Engineer: How does an antibody grip a site where hydrophobic side chains lie among many acidic ones? It has to cover the nonpolar surface without stranding carboxylates away from water or a polar partner. The target is a DUF2188 domain-containing protein from Actinomycetes.

Target sequence: MAWSWKLEKADGQDAGAAEETFPTRSDAESWLGENWRDLRADGVERVVLLDDGAAVYTMSLDEA

Starting antibody Fv: VH: QVQLQQSGAEVKKPGSSVKVSCKASGGNFSTNAFSWVRQAPGQGLEWMGGIVLIFDTLNYAQKFQGRVTITADESTSTAYMELSSLRSEDTAVYYCAQARFAGYDFDYWGKGTLVTVSS VL: SYVLTQPPSASGTPGQRVAISCSGSNSNLGGLSVHWYQQLPGAAPKLLIYSNNKRPSGVPDRFSGSNSGTSASLAISRLQSEDEADYYCAAGKTLRTPLVFGGGTKVTVL

Co-folded model of the target and the binder:
């Protein structure tokens, strides 16, 4: 079982997946907390949490 | 812009409890981590704990485990910190601080709430 | 469980470079992210450096940070009078583990 992030850019373009996979949901979510600014700098606007490829939720990286 | 509006100063007796509020504006409440950081007069910063709702994450510094309760209410966009069994050394300014997701890179801080514990 | 140690004070004249160390009680600092906060007199802290060496928008490039794995450092080049403040390092990964602050360094601009 592997958790990962699908990356989405402006206009809904698929930017692929982050290379990292995680053994738990909590590990994936912690990684996002450390890396979301770098993803935004690369043009990523939304991320989709995947559980073995199945979408769990989508989140915007827009600042509050 | 995000603003963190904290409740007003409090004077408390030893042995009582205090509950400090932190109302966030600007949206995205459930994806933001809210930490509580205190600063005793003339002293440094001390992390007490934090919460982020979307990840179901709640954690406390060991020093405060058993005395601190941190909660958040999404419907009012308000985070809370309650400290029980107050002592004089709990006299401090209590800040709420916000970072995105589960981070510690606090982009926004409240102005602080002075809690004075005296007999 | 671990302690971050900073010098209690540092000073310089305008235009000089000032560096502030932040030492962990163990060699584990390299596995953590180090953040730096500036606290002006009477104000709440402000994020100055995040994730060891990154600057938030609006922070001048004369502030820089590093983490060698056993020690972290904040450098202020071209020191200015408005840099007179307390500076705190903080180390942690994410909310799933604790955050620890250093004791703070008061920077005086002479």
């Amino acid at each position: 079982m592997a958790w990962s992030w699908k990356l989405e850019k402006a206009d809904g373009q698929d930017a692929g997946a982050a290379e990292e996979t995680f053994p738990t949901r909590s590990d994936a979510e912690s990684w996002l907390g450390e890396n979301w600014r770098d993803l935004r700098a690369d043009g990523v606007e939304r991320v989709v949490l995947l559980d073995d490829g199945a979408a769990v939720y989508t989140m915007s990286l827009d600042e509050a | 812009q995000v603003q963190l509006q904290q409740s007003g100063a409090e004077v408390k007796k030893p042995g009582s409890s205090v509950k400090v509020s932190c109302k966030a504006s600007g949206g995205n409440f459930s994806t933001n981590a809210f930490s509580w950081v205190r600063q005793a007069p003339g002293q440094g910063l001390e992390w007490m704990g934090g919460i982020v709702l979307i990840f179901d994450t709640l954690n406390y510094a060991q020093k405060f485990q058993g005395r601190v309760t941190i909660t958040a209410d999404e419907s009012t966009s308000t985070a809370y910190m309650e400290l029980s069994s107050l002592r004089s050394e709990d006299t401090a300014v209590y800040y709420c601080a916000q970072a995105r997701f589960a981070g510690y890179d606090f982009d926004y801080w409240g102005k602080g709430t002075l809690v004075t514990v005296s007999s | 469980s671990y302690v971050l140690t900073q010098p209690p004070s540092a000073s310089g004249t305008p235009g000089q470079r000032v560096a502030i160390s932040c030492s962990g009680s163990n060699s584990n600092l390299g596995g953590l992210s180090v953040h730096w906060y500036q606290q002006l007199p009477g104000a709440a802290p402000k994020l100055l450096i995040y994730s060891n060496n990154k600057r938030p928008s609006g922070v001048p490039d004369r502030f820089s940070g590093s983490n060698s794995g056993t020690s972290a450092s904040l450098a202020i080049s071209r020191l200015q009078s408005e840099d007179e403040a307390d500076y705190y390092c903080a180390a942690g990964k994410t909310l799933r583990t604790p955050l620890v602050f250093g004791g703070g360094t008061k920077v005086t601009v002479l």

Analyst: All structures and binding outcomes here are computer predictions rather than measurements. HC and LC mark the binder's heavy and light chains, other residues are the target's, and numbering is sequential along each chain. Each design modifies the incumbent, the best so far.

Engineer: What does HC Asp105Gln + HC Asp107Tyr + LC Lys93Arg do?

Analyst: It is predicted to stabilize the complex and becomes the incumbent. The CDR-H3 aspartates give up their salt bridges to Arg37. Instead, HC Gln105 hydrogen-bonds to the Gly33 backbone, while HC Tyr107 lies against Arg37 and hydrogen-bonds to it. LC Arg93 only grazes the target, as lysine does. Shedding negative charge may suit this acidic site, but the pose also shifts, and no single substitution can take the credit.

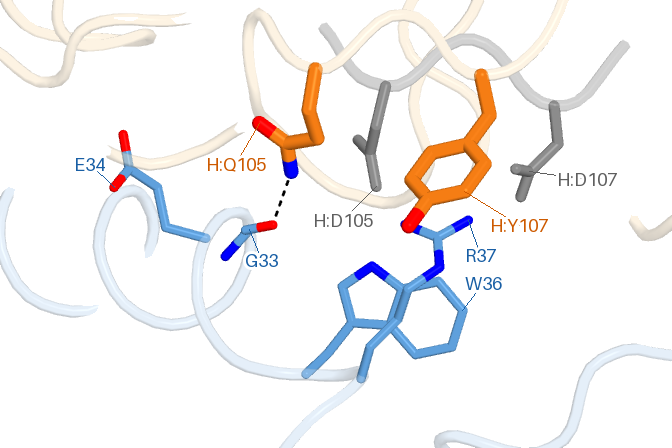
HC Asp105Gln + HC Asp107Tyr near Gly33 and Arg37, with old side chains gray, new ones orange and target residues blue. Here and below, any dashes link polar atoms that lie close in one sampled model; a bond that most other predictions lack is treated as absent in the text.

Engineer: And HC Asn28Ile + LC Leu95Asn?

Analyst: The pair is predicted to be helpful and carries forward. In CDR-H1, isoleucine rests on Ala64, where asparagine has no stable contact. In CDR-L3, leucine's packing against Glu29 and Ser30 gives way to hydrogen bonds with Ser26, Asp27 and Ser30, plausibly a good match for this polar stretch of helix.

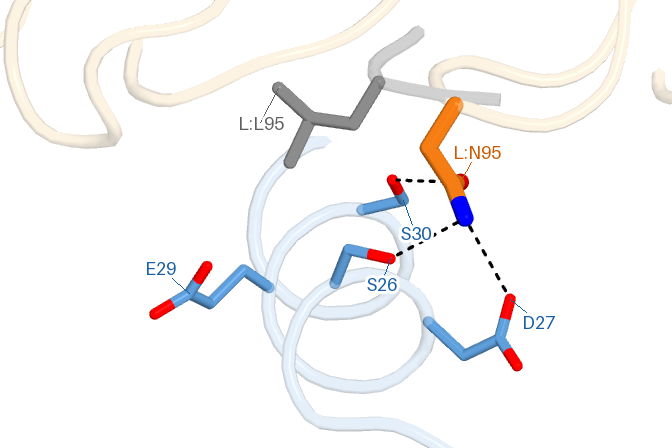
LC Leu95Asn with Ser26, Asp27, Glu29 and Ser30.

Engineer: What about HC Tyr108Phe + LC Asn95Tyr?

Analyst: Further stabilization is predicted, making this the incumbent. LC Tyr95 drops asparagine's hydrogen bonds to Ser26 and Asp27 but still covers Ser26, adds a hydrogen bond to Glu29 and holds Ser30 through its own backbone. Either ring at HC position 108 only brushes Arg37, so the LC change seems the likelier cause.

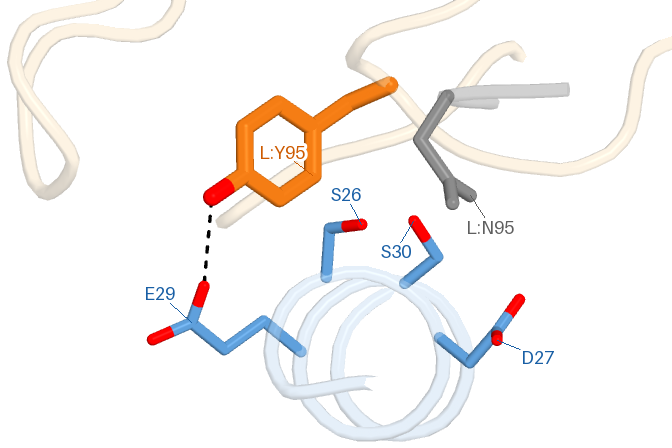
LC Asn95Tyr beside Ser26, Glu29 and Ser30.

Engineer: How does HC Phe55Ile + HC Arg100Lys fare?

Analyst: It is predicted to be very harmful, and the incumbent stays. No reliable pose emerges. In the incumbent, HC Phe55 in CDR-H2 covers Glu29, Tyr57 and Met59, while HC Arg100 in CDR-H3 lies on Trp36 and hydrogen-bonds to the Leu61 and Asp62 backbone. Keeping hydrophobicity and charge may not make up for losing a ring and a flat guanidinium group.

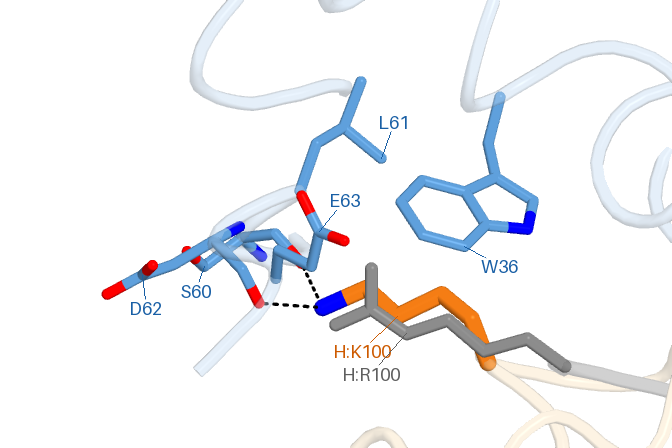
HC Arg100Lys with Trp36, Leu61 and Asp62.

Engineer: What comes of HC Gln105Phe + LC Tyr50Phe?

Analyst: Strong destabilization is predicted, so neither is kept. HC Phe105 still touches Glu34 but cannot make glutamine's hydrogen bond to Gly33. LC framework position 50 loses its faint contact with Glu34, and LC Lys54 loses its bond to Asn35. Removing polar groups beside a carboxylate is probably costly.

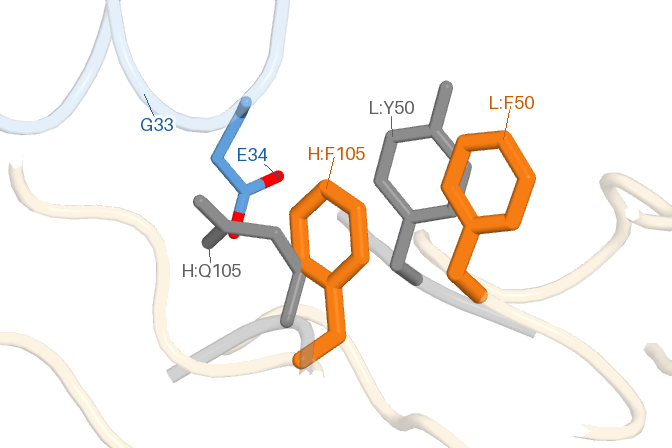
HC Gln105Phe + LC Tyr50Phe near Gly33 and Glu34.

Engineer: And HC Phe55Arg + LC Ser51Val + LC Arg96Trp?

Analyst: This design is predicted to be harmful and is set aside. HC Arg55 gains a salt bridge to Glu29 and a hydrogen bond to Ser26, but leaves Tyr57 and Met59 and approaches the like-charged Arg25. LC Val51 in CDR-L2 lacks serine's hydrogen bond to Glu34. LC Trp96 keeps Ser26 and adds a bond to Asp27, apparently without offsetting the losses.

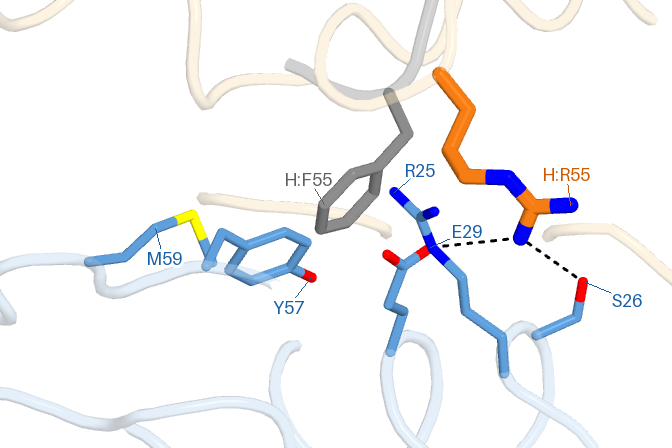
HC Phe55Arg among Arg25, Glu29, Tyr57 and Met59.

Engineer: What happens with HC Phe55Tyr + HC Phe101Ile + LC Thr94Gly?

Analyst: It is predicted to destabilize the complex greatly, and the incumbent holds. The binder adopts a different pose. HC Phe101 normally nestles among Leu32, Trp36, Met59 and Leu61, whereas isoleucine meets Ala17, Glu20 and Trp31. HC Tyr55 also relocates, and LC Gly94 leaves Ser26 and Asp27. The original side chains may help fix the orientation.

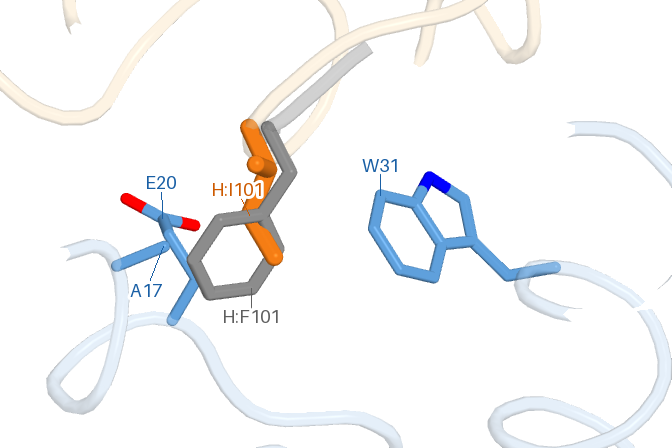
HC Phe101Ile near Ala17, Glu20 and Trp31, with the old binder overlaid on the new pose.

Engineer: What about HC Arg100Phe + HC Phe101Leu?

Analyst: Predicted to be very harmful, it is dropped. HC Phe100 touches Trp36 and Arg37 but cannot donate arginine's hydrogen bonds to the target backbone. HC Leu101 retains most of the hydrophobic patch but loses Leu61. Nonpolar contact alone seems insufficient here.

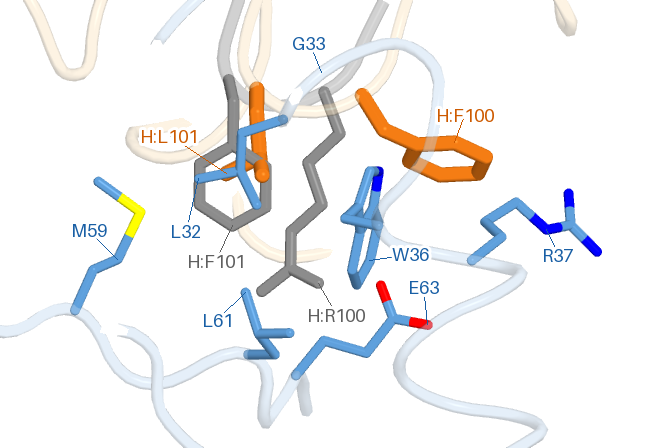
HC Arg100Phe + HC Phe101Leu with Leu32, Trp36, Arg37, Met59 and Leu61.

Engineer: And HC Gly27Glu + HC Tyr107Phe + LC Ser33Leu?

Analyst: The prediction is a large destabilization, leaving the incumbent in place. HC Glu27 puts negative charge near Glu63, which glycine merely skims. LC Leu33 in CDR-L1 replaces a hydrogen bond to Glu34 with nonpolar contact. Either could be costly, while HC Phe107 preserves the packing against Arg37.

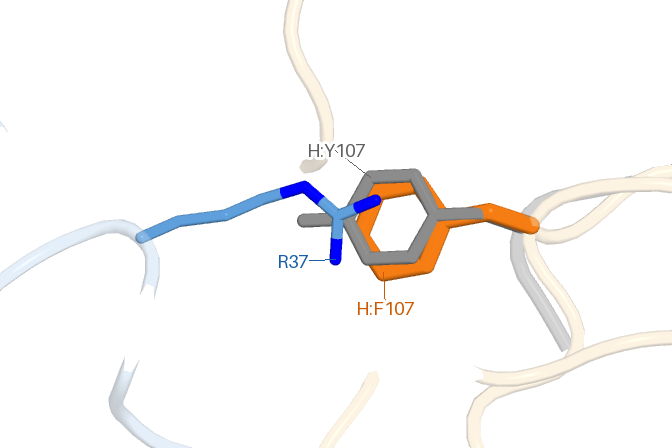
HC Tyr107Phe beside Arg37.

Engineer: How about HC Arg100Thr + HC Phe101Thr?

Analyst: That is predicted to be severely harmful and is not retained. The binder has no dependable placement. Threonines are probably too short to span the patch around Trp36 or reach the Leu61 and Asp62 backbone.

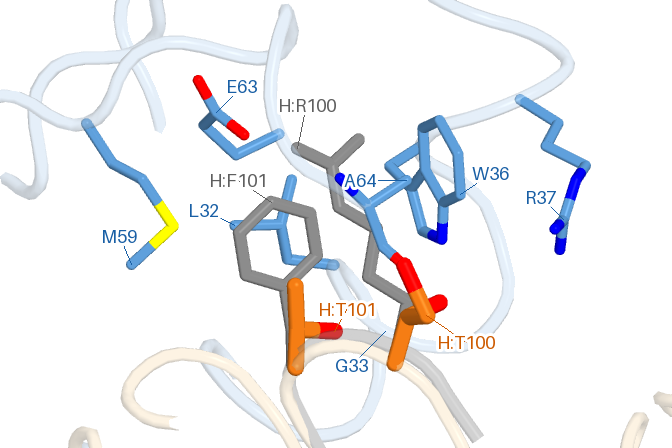
HC Arg100Thr + HC Phe101Thr with Leu32, Trp36 and Met59.

Engineer: What does HC Ala102Arg + LC Tyr50Gly + LC Lys54Leu give?

Analyst: It is predicted to destabilize the complex sharply, so the incumbent stands. With the pose uncertain, any reason is an inference. Arginine may not fit where alanine skirts Glu29 and Gly33, and glycine removes a framework ring. Leucine cannot reproduce lysine's hydrogen bond to Asn35 or salt bridge to Asp38.

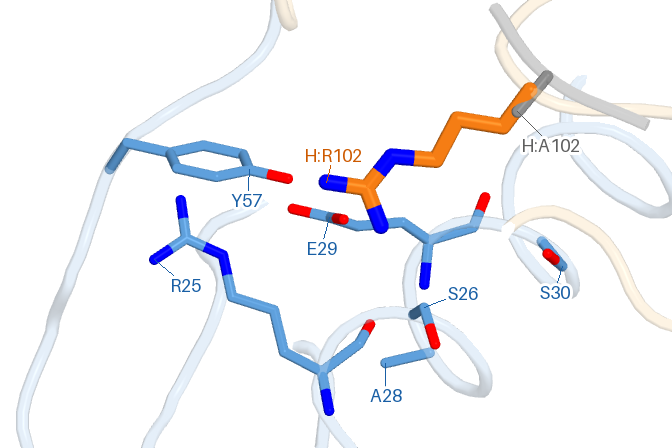
HC Ala102Arg overlaid on the earlier pose, near Arg25, Glu29 and Tyr57.

Engineer: And LC Ser51Ile + LC Lys54Arg?

Analyst: The pair is predicted to be harmful and goes no further. Arginine preserves lysine's links to Asn35 and Asp38, but isoleucine touches Glu34 without serine's hydrogen bond. The incumbent's salt bridge from LC Arg93 to Asp27 also disappears. These polar losses may outweigh the contacts gained elsewhere.

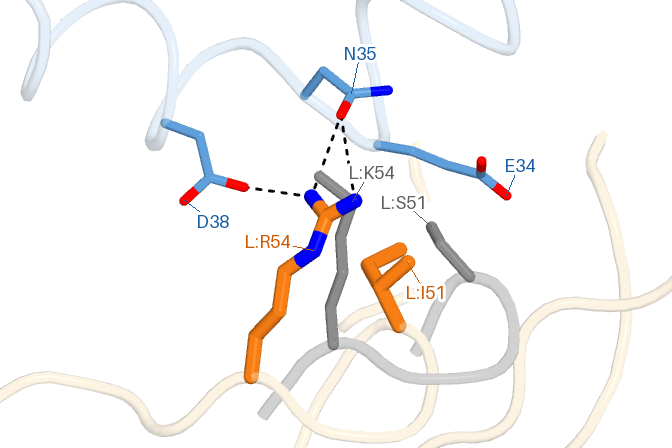
LC Ser51Ile + LC Lys54Arg with Glu34, Asn35 and Asp38.

Engineer: What about HC Ile28Asn + LC Arg93Lys + LC Tyr95Ile?

Analyst: Marked destabilization is predicted, and the incumbent remains. No trustworthy pose shows what survives. The substitutions put at risk HC Ile28's packing on Glu63 and Ala64, LC Arg93's pairing with Asp27 and LC Tyr95's bond to Glu29.

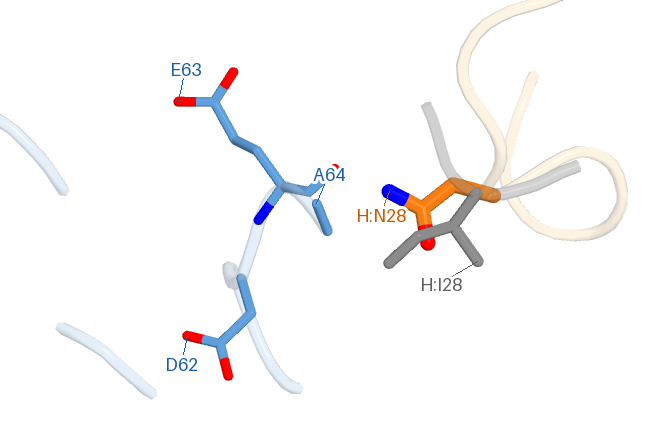
HC Ile28Asn overlaid on the earlier pose, beside Asp62, Glu63 and Ala64.

Engineer: How does HC Phe101Ile + LC Ser51Tyr do?

Analyst: It is predicted to be highly harmful and is discarded. The binding geometry is unresolved. Isoleucine may fill the patch around Trp36 less well than phenylalanine, and tyrosine may crowd Glu34 where serine fits.

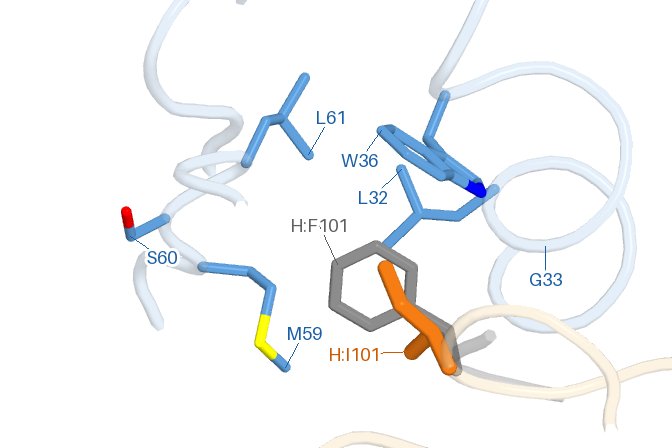
HC Phe101Ile overlaid on the earlier pose, among Leu32, Trp36, Met59 and Leu61.

Engineer: And HC Phe55Ile + HC Ala102Gly?

Analyst: This is predicted to destabilize the complex strongly, so it is not adopted. No convincing pose results. Losing the ring against Tyr57 and Met59 is a plausible cause, though glycine could also loosen CDR-H3.

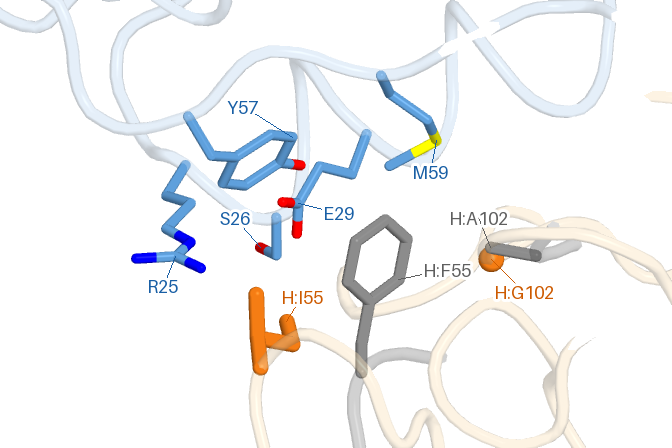
HC Phe55Ile + HC Ala102Gly with Glu29, Tyr57 and Met59.

Engineer: Which design is best overall?

Analyst: The one carrying HC Asn28Ile + HC Asp105Gln + HC Asp107Tyr + HC Tyr108Phe + LC Lys93Arg + LC Leu95Tyr. Its predicted binding is far better than the starting design's, and its interface is modelled with confidence.

Final sequence: VH: QVQLQQSGAEVKKPGSSVKVSCKASGGIFSTNAFSWVRQAPGQGLEWMGGIVLIFDTLNYAQKFQGRVTITADESTSTAYMELSSLRSEDTAVYYCAQARFAGYQFYFWGKGTLVTVSS VL: SYVLTQPPSASGTPGQRVAISCSGSNSNLGGLSVHWYQQLPGAAPKLLIYSNNKRPSGVPDRFSGSNSGTSASLAISRLQSEDEADYYCAAGRTYRTPLVFGGGTKVTVL

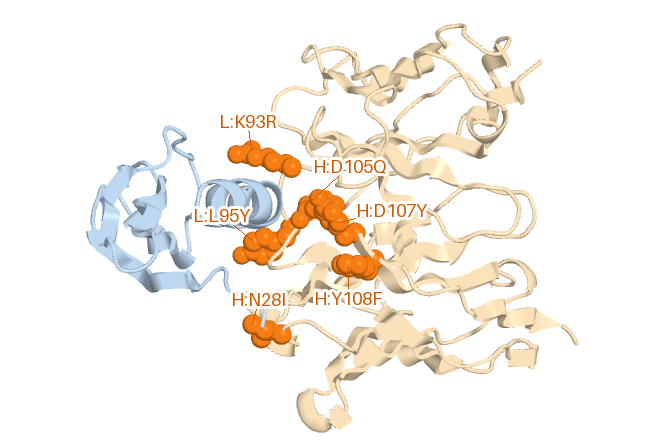
The whole final complex, with the target pale blue, the binder pale orange and side chains that differ from the start as orange spheres.

Engineer: So what does this target want from a binder?

Analyst: Because the substitutions come in groups, individual roles are inferred. The predictions favor phenylalanines at HC 55 and HC 101 over the hydrophobic surface around Met59 and Trp36, with HC Arg100 bonding to the neighboring backbone. Along the target's helices, they favor polar partners: HC Gln105 for Gly33, small hydroxyls at LC 33 and LC 51 for Glu34, LC Lys54 for Asn35 and Asp38, and LC Arg93 for Asp27. HC Tyr107 and HC Ile28 add packing, while LC Tyr95 combines packing with hydrogen bonding.

They disfavor replacing those phenylalanines or HC Arg100, even with similar residues, as well as putting nonpolar groups in place of polar ones around Glu34 or adding negative charge beside Glu63.